# Nanobody edits against a Lactobacillaceae DUF960 domain-containing protein

Target sequence: MFQATDKRFATIAVASQLPDALIDALWLIIDHDLQGVFPLKNLLQFSIAANDQNNVQISFDSETTGDQIAIDTQAAYHTSYPETVLAYDDGHSQTILLPSDVDQD

Starting nanobody: QVQLQESGGGLVQAGESLRLSCAASGGTSSLIIMGWFRQAPGKEREFVASIFRAVGPTYAMDFVKGRFTISRDNSKNTLYLQMNSLKPEDTAVYYCAATRGFPNAEDPEGYDYWGQGTQVTVSS

The predicted pose of the binder on its target:
């Protein structure tokens, strides 16, 4: 799952709440920090938080191994950023989305 | 509960077109993937096409590429399969399927809700 592809998308909710740099960072983390290190399933969950320098830290929790990794970025943290971001690979396309994209009814 | 009901099947000649419909009810806005599967006599169910939410990425298998188009109309809670240039090997019962989960789109076990099926028969 999550092999690099040109069929990568973000929902409108993601594009409206995260800067492009963080969207790109999520894909780089998948490609360079997760791929080949963890067995990746169809759905990945990331956490967005502030680090000690008030920059964005992106965390991934592997359900398969129980391990967690955290990656610091150079992007300034804003409290408006979503706390949770998901990535879904349906076997053909990969999409970054928010929990609100699937929980709102 | 989500309920799915297919319609639009029938008997047609090779080269003709059909449009299948799948009427959905019971909390359909939370569905992540909807798709079409088909099953010919004596064969396993076979993935045809899927759509992510109403306007997300679509995917169709190579054996129908360029002939079948999947779409979804949220205002009518209806999933469509437009089937053009039909061939006798397209003869099957066509099933609409959906889930709130995050499956591999081709895996029928990843879908929670299924319609009853509609027969499509293509004569030569």
């Amino acid at each position: 799952m999550f092999q690099a592809t040109d069929k990568r998308f973000a929902t409108i909710a993601v594009a409206s709440q995260l800067p492009d740099a963080l969207i790109d960072a999520l894909w780089l983390i998948i490609d360079h920090d997760l791929q080949g290190v963890f067995p990746l399933k169809n759905l990945l969950q990331f956490s967005i938080a502030a680090n000690d320098q008030n920059n964005v830290q992106i965390s991934f929790d592997s359900e398969t191994t129980g391990d967690q990794i955290a990656i610091d970025t150079q992007a300034a943290y804003h409290t408006s950023y979503p706390e949770t971001v998901l990535a879904y690979d349906d076997g053909h396309s990969q999409t970054i989305l928010l929990p609100s994209d699937v929980d709102q009814d | 509960q989500v309920q799915l009901q297919e319609s639009g099947g029938g008997l047609v000649q090779a080269g003709e077109s059909l449009r299948l419909s799948c009427a959905a009810s019971g909390g359909t806005s939370s569905l992540i993937i909807m798709g079409w599967f088909r099953q010919a006599p004596g064969k396993e169910r076979e993935f045809v096409a899927s759509i992510f939410r109403a306007v997300g990425p679509t995917y169709a298998m190579d054996f129908v590429k360029g002939r079948f188009t999947i779409s979804r109309d949220n205002s009518k809670n209806t999933l469509y399969l437009q089937m053009n240039s039909l061939k006798p090997e397209d003869t099957a019962v066509y099933y609409c399927a959906a889930t709130r989960g995050f499956p591999n789109a081709e895996d029928p076990e990843g879908y929670d809700y299924w319609g009853q099926g509609t027969q499509v028969t293509v004569s030569s």

Residues are numbered sequentially along each chain, not by an antibody scheme. All structures and binding effects described here were inferred by computation, and none was observed experimentally.

The site on the DUF960 protein combined strand residues (F9, L43, Y88, T95), the helix residue V102 and loop residues including N42, D90 and H92. In the starting nanobody, CDR3 placed F102 against target L43, Y88 and V102, while the backbones of P103 and A105 hydrogen-bonded to target Y88 and D90, respectively. Binder I33 and F52 also lay against Y88. Binder Y59 and E106 met target H92, P57 rested on target F9, and S29 and S30 hydrogen-bonded to target D105.

Each trial was made on, and compared with, the best design so far, called the incumbent.

Trial 1. The CDR3 edits N104Y and E106S were together predicted to weaken binding. Tyrosine replaced the asparagine's glancing contacts with packing against target M1 and N42, and the backbone of binder F102 gained a hydrogen bond to N42. The short serine, however, lost the glutamate's hydrogen bond and packing with target H92. That loss may have outweighed the gains, but the edits were not separated. Neither was kept.

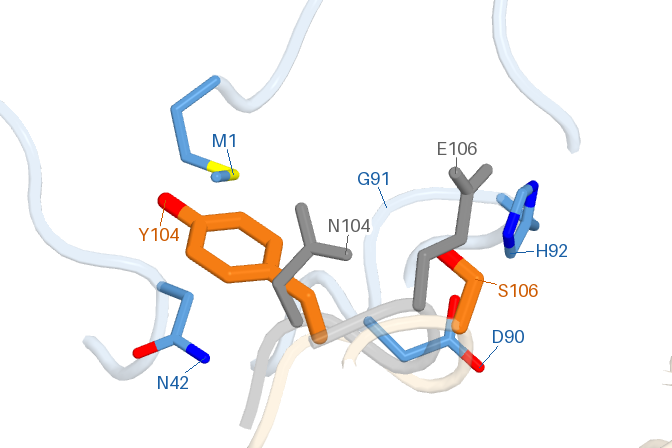
N104Y and E106S near target M1, N42 and H92, with old side chains gray, new ones orange and target residues blue. Each close-up shows one of several predicted models, with close polar atoms joined by dashes; the text follows the consensus of the predictions, so the two can differ.

Trial 2. I32V, in CDR1, was predicted to be neutral. Isoleucine had rested against target V102, whereas valine, one carbon smaller, made no consistent contact. This piece of hydrophobic packing apparently contributed little, and the incumbent retained I32.

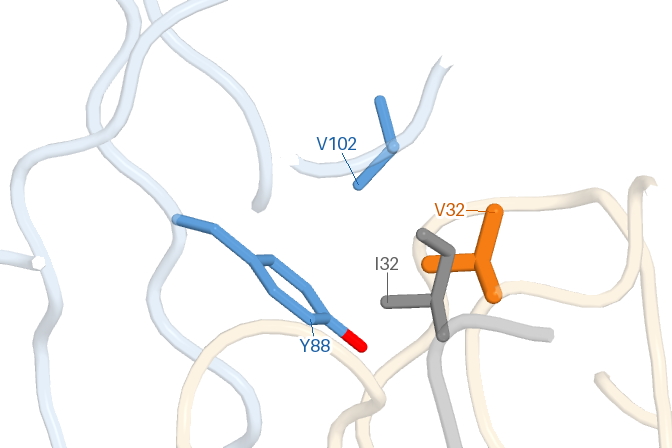
I32V beside target Y88 and V102.

Trial 3. Predicted affinity increased with A105V in CDR3. Both residues formed a backbone-to-backbone hydrogen bond with target D90 and lay against it, so the contacts did not explain the gain. Valine may have filled the space better, or its branched side chain may have favored the extended backbone suited to such a bond. The edit was carried forward.

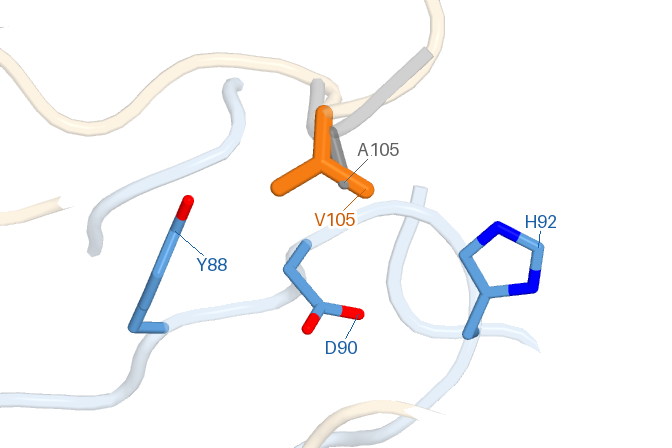
A105V with target Y88, D90 and H92.

Trial 4. Combining Y59K in CDR2 with F102Y in CDR3 was predicted to be strongly deleterious. Y59 had no stable contact in this incumbent, and lysine only grazed target F9. Tyrosine at 102 still met target L43 and Y88 but lost target V102. A hydroxyl could be costly in that nonpolar patch, although the lysine may have shared responsibility. The incumbent stood.

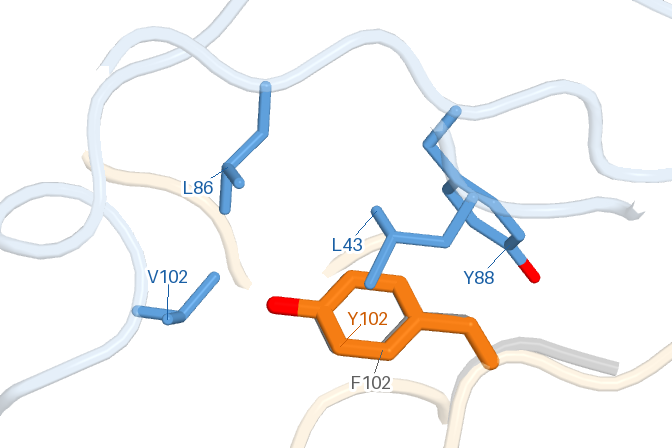
F102Y among target L43, L86, Y88 and V102.

Trial 5. The CDR1 edit I33R decreased predicted affinity. Isoleucine's packing against target Y88 gave way to a hydrogen bond, and arginine also reached target D90 to form a salt bridge. The new polar contacts probably failed to repay the lost nonpolar fit and the cost of desolvating a long, flexible, charged side chain. I33 stayed.

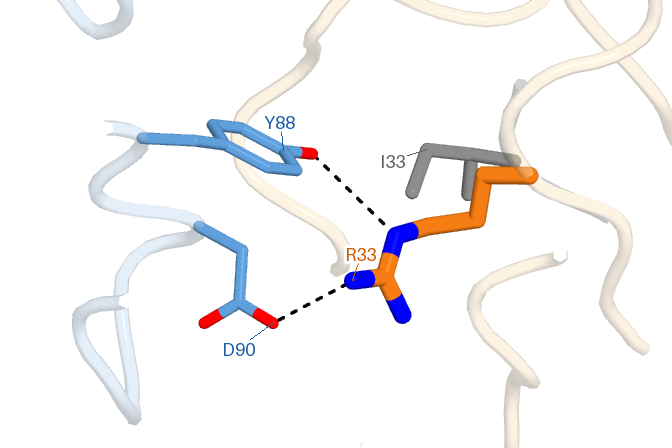
I33R next to target Y88 and D90.

Trial 6. S29K, in CDR1, left predicted affinity about the same and was not adopted. In this incumbent the serine only brushed target Q104 and D105, at the end of the chain, and lysine only brushed Q104. No salt bridge appeared, consistent with a peripheral position.

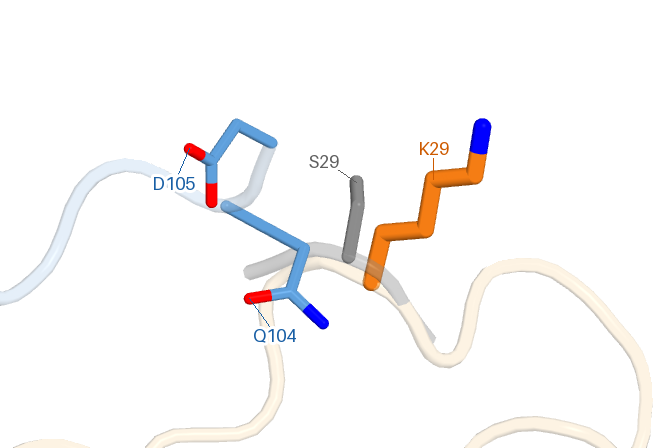
S29K alongside target Q104 and D105.

Trial 7. P103W in CDR3 was predicted to weaken binding greatly. Proline had hydrogen-bonded through its backbone to target Y88. The variant could not be placed reliably on the target, leaving its contacts unknown. Exchanging a small, constrained ring for a bulky indole plausibly disturbed the loop that also presented binder F102. Proline was retained.

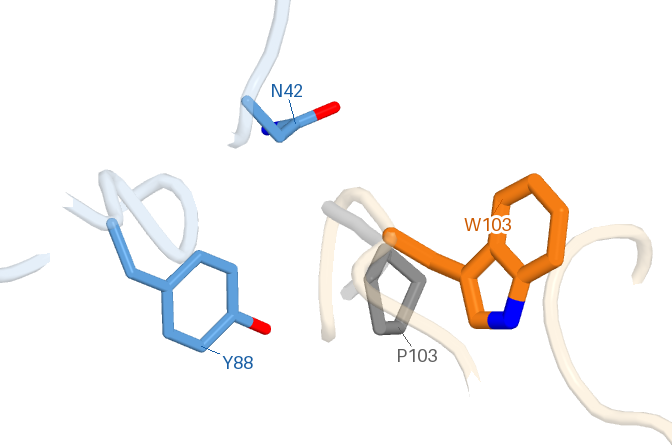
P103W laid onto the earlier design's pose, with target N42 and Y88.

Trial 8. V55I in CDR2 and N104S in CDR3 were jointly predicted to strengthen binding. Valine had only skimmed target T11 and T95, while the longer isoleucine settled against T95. Serine exchanged the asparagine's faint contacts with target N42, D90 and G91 for a hydrogen bond to N42. Either change could have produced the gain, and both entered the incumbent.

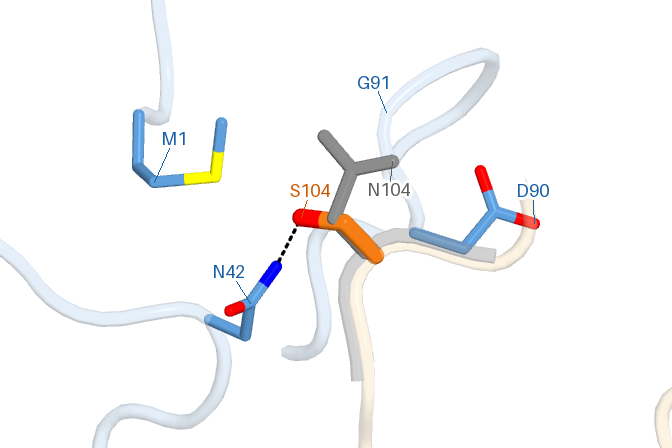
N104S near target M1, N42, D90 and G91.

Trial 9. Predicted affinity decreased sharply with I33F in CDR1. Isoleucine had sat against target Y88, and the phenylalanine variant yielded no trustworthy binding geometry. Hydrophobicity alone seemed insufficient here, perhaps because a rigid ring was too large for the space. The edit was dropped.

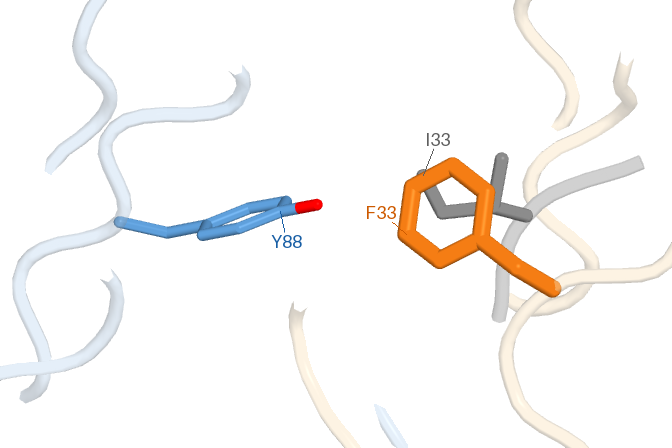
I33F beside target Y88.

Trial 10. The pairing of I33V in CDR1 with E106V in CDR3 was predicted to be highly deleterious. Valine at 33 scarcely reached target Y88, and valine at 106 gave up the hydrogen bond and packing with target H92. The bond from binder S104 to target N42 also disappeared. Shortening both side chains appeared to loosen several parts of the interface, though each edit's share was unknown. Both were discarded.

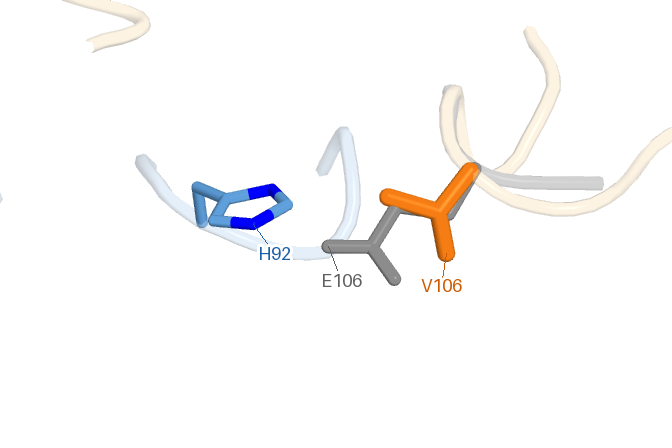
E106V next to target H92.

Trial 11. Y59W, in CDR2, was predicted to weaken binding severely. Tyrosine lay against target H92 in this incumbent. Tryptophan preserved that contact and added packing and a hydrogen bond with target D90, so the contacts did not account for the result. Crowding, or partial burial of the aspartate's charge, was a possible cause. Y59 remained.

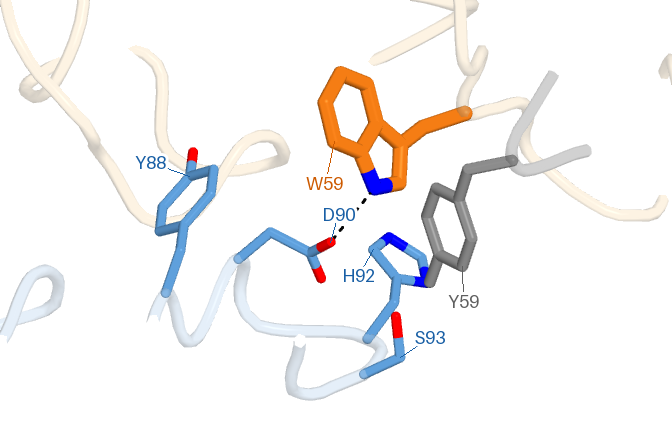
Y59W with target Y88, D90, H92 and S93.

Trial 12. A large decrease in predicted affinity followed F102P in CDR3. Phenylalanine had bridged target L43, Y88 and V102, and no dependable complex emerged with proline. Proline probably could not span that hydrophobic patch, and it may also have distorted the backbone next to binder P103. The incumbent was unchanged.

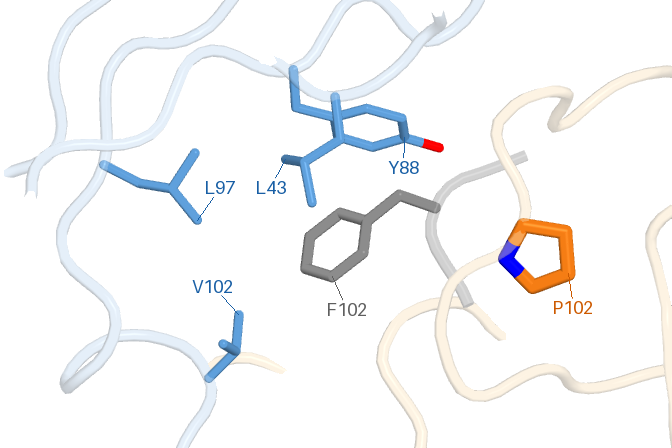
F102P laid onto the earlier design's pose, with target L43, Y88, L97 and V102.

Trial 13. The CDR3 edit S104Y was predicted to be deleterious. Serine's hydrogen bond to target N42 was replaced by tyrosine packing against target M1 and G91. As in trial 1, the backbone of binder F102 picked up a bond to N42. A small polar side chain seemed to suit these target loops better than an aromatic ring, and serine was kept.

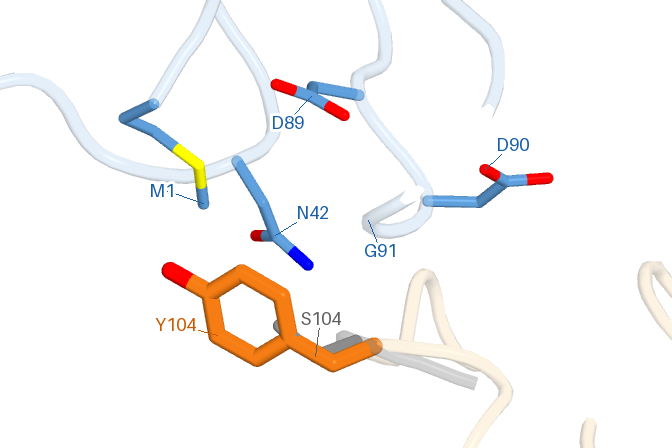
S104Y among target M1, N42, D89, D90 and G91.

Trial 14. R53Q in CDR2, together with F102I in CDR3, was predicted to weaken binding greatly. Arginine had made only marginal contact with target V102, D103 and Q104, whereas phenylalanine had covered the patch around target L43 and Y88. The variant's placement was uncertain. Loss of the aromatic ring was a plausible cause, but removing a positive charge near the target's acidic tail could also have mattered. Neither edit was adopted.

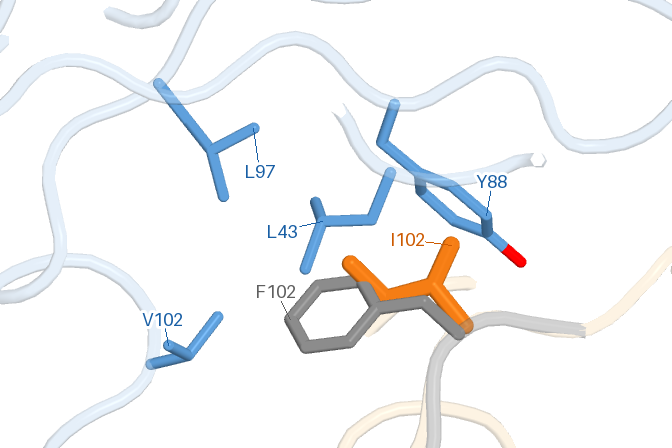
F102I superimposed on the earlier design's pose, near target L43, Y88, L97 and V102.

Trial 15. With I33R in CDR1 and S104N in CDR3, predicted affinity decreased steeply. Arginine again traded packing against target Y88 for a hydrogen bond to it and a salt bridge to target D90. Asparagine lost serine's bond to target N42 and touched its neighbors only lightly. The drop exceeded that in trial 5, suggesting that both edits cost something, although the incumbents differed. Both were rejected.

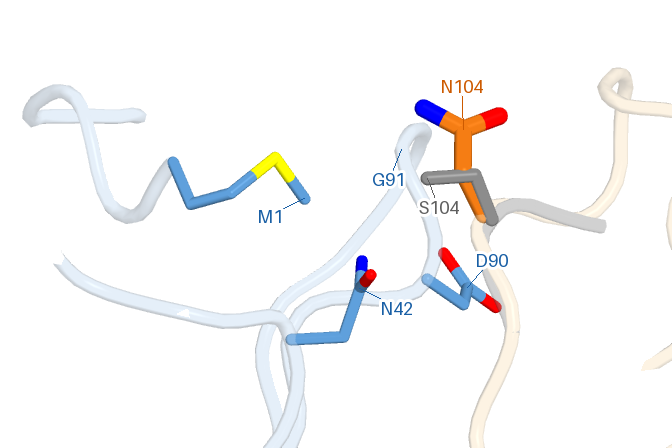
S104N near target M1, N42, D90 and G91.

Trial 16. V105S, in CDR3, was predicted to be strongly deleterious. Serine kept the backbone hydrogen bond and packing with target D90, and even added a bond to that residue's backbone. The contacts therefore offered no explanation. Valine's nonpolar bulk or backbone preference may have been worth more than a hydrogen bond that serine could also make with water. Valine stayed.

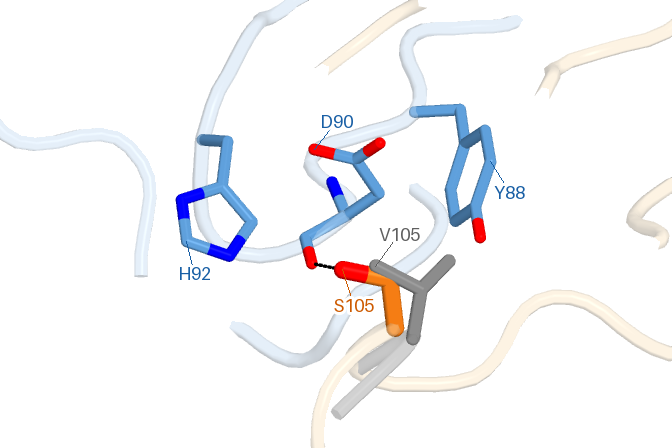
V105S beside target Y88, D90 and H92.

Trial 17. F52W in CDR2 plus F102N in CDR3 produced a large decrease in predicted affinity. F52 had lain against target Y88 and T95, and F102 against target L43, Y88 and V102. The variant had no reliable modelled position. Enlarging one partner of Y88 while making another small and polar probably disrupted the hydrophobic cluster, but neither edit could be singled out. Both phenylalanines were retained.

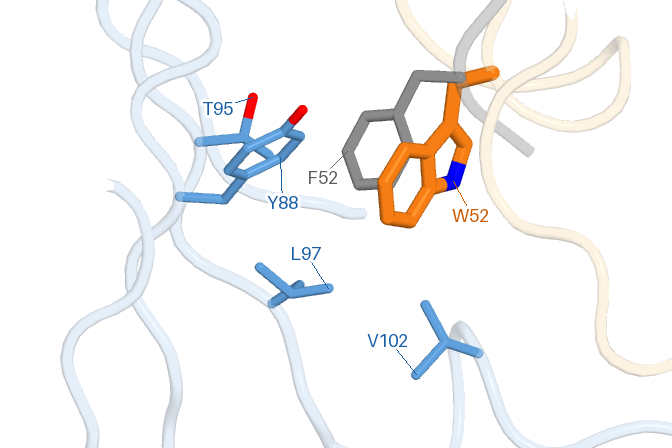
F52W laid onto the earlier design's pose, with target Y88, T95, L97 and V102.

Trial 18. The CDR3 reversion V105A was predicted to weaken binding and was not kept. The backbone bond and packing with target D90 again persisted, leaving the difference unexplained by contacts. Taken with trials 3 and 16, the result suggested a preference for valine, then alanine, then serine, in order of falling hydrophobicity.

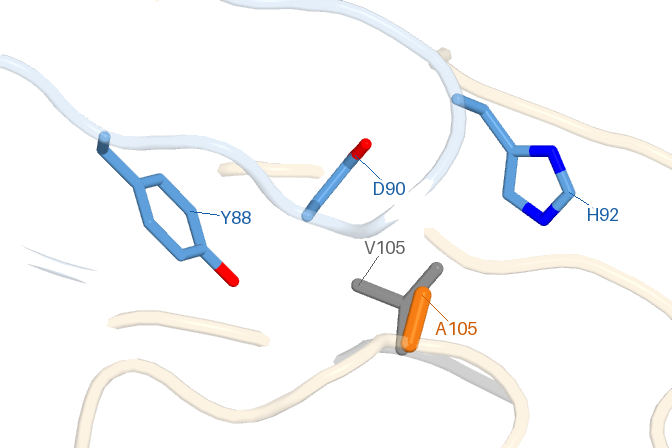
V105A with target Y88, D90 and H92.

Trial 19. P57H, in CDR2, was predicted to be beneficial. Proline had touched target F9 in the starting design but held no consistent contact in the incumbent. Histidine lay against F9, plausibly because its longer, flat aromatic side chain could better reach the phenyl ring. The edit was carried forward.

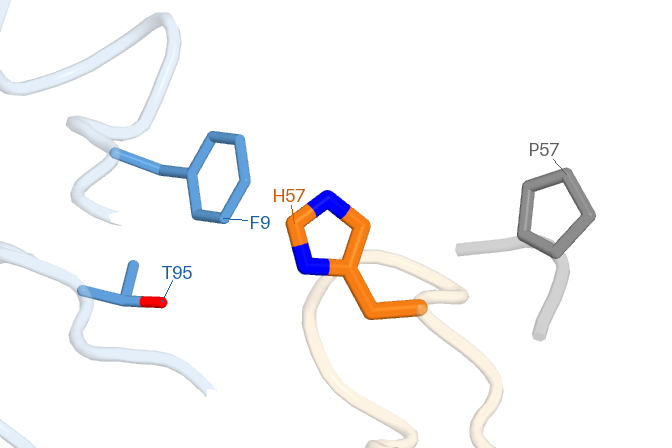
P57H near target F9 and T95, with the old binder laid onto the new pose.

The best design overall carried V55I, P57H, N104S and A105V. Its predicted binding was far stronger than that of the starting nanobody, and its interface was modelled with confidence. In this model, binder I55 rested against target T11 rather than T95, and binder Y59 also hydrogen-bonded to target H92.

Final sequence: QVQLQESGGGLVQAGESLRLSCAASGGTSSLIIMGWFRQAPGKEREFVASIFRAIGHTYAMDFVKGRFTISRDNSKNTLYLQMNSLKPEDTAVYYCAATRGFPSVEDPEGYDYWGQGTQVTVSS

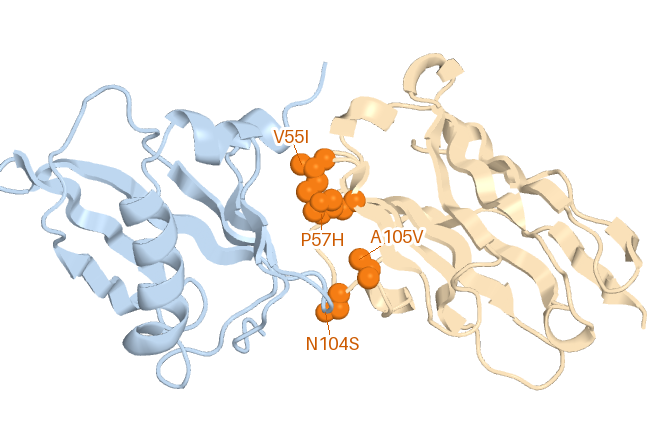
The whole final complex, with the target pale blue, the binder pale orange and side chains that differ from the start as orange spheres.

For this target, the predictions favored a closely fitted hydrophobic center around target Y88. It consisted of binder I33, F52 and F102, with the last also spanning target L43 and V102. Isoleucine was preferred at 33 over both arginine and phenylalanine. Every design that replaced F102 fared far worse, although only proline was tried alone there.

Along the rest of CDR3, the predictions favored proline at 103 with its backbone bond to target Y88, a small polar serine at 104 facing target N42, and a branched, nonpolar valine at 105 against target D90. Binder Y59 and E106 held target H92, though the evidence for glutamate came only from paired edits. In CDR2, histidine was favored at 57 against target F9, and isoleucine at 55 belonged to a beneficial pair. Binder positions 29 and 32 were indifferent to the one edit tried at each.

The predictions disfavored larger aromatic rings at binder positions 33, 59, 103 and 104, and polar replacements for the nonpolar side chains at 33 and 105. Several such edits added hydrogen bonds or a salt bridge and still decreased predicted affinity, so side-chain size and nonpolar fit appeared to be better guides than extra polar contacts.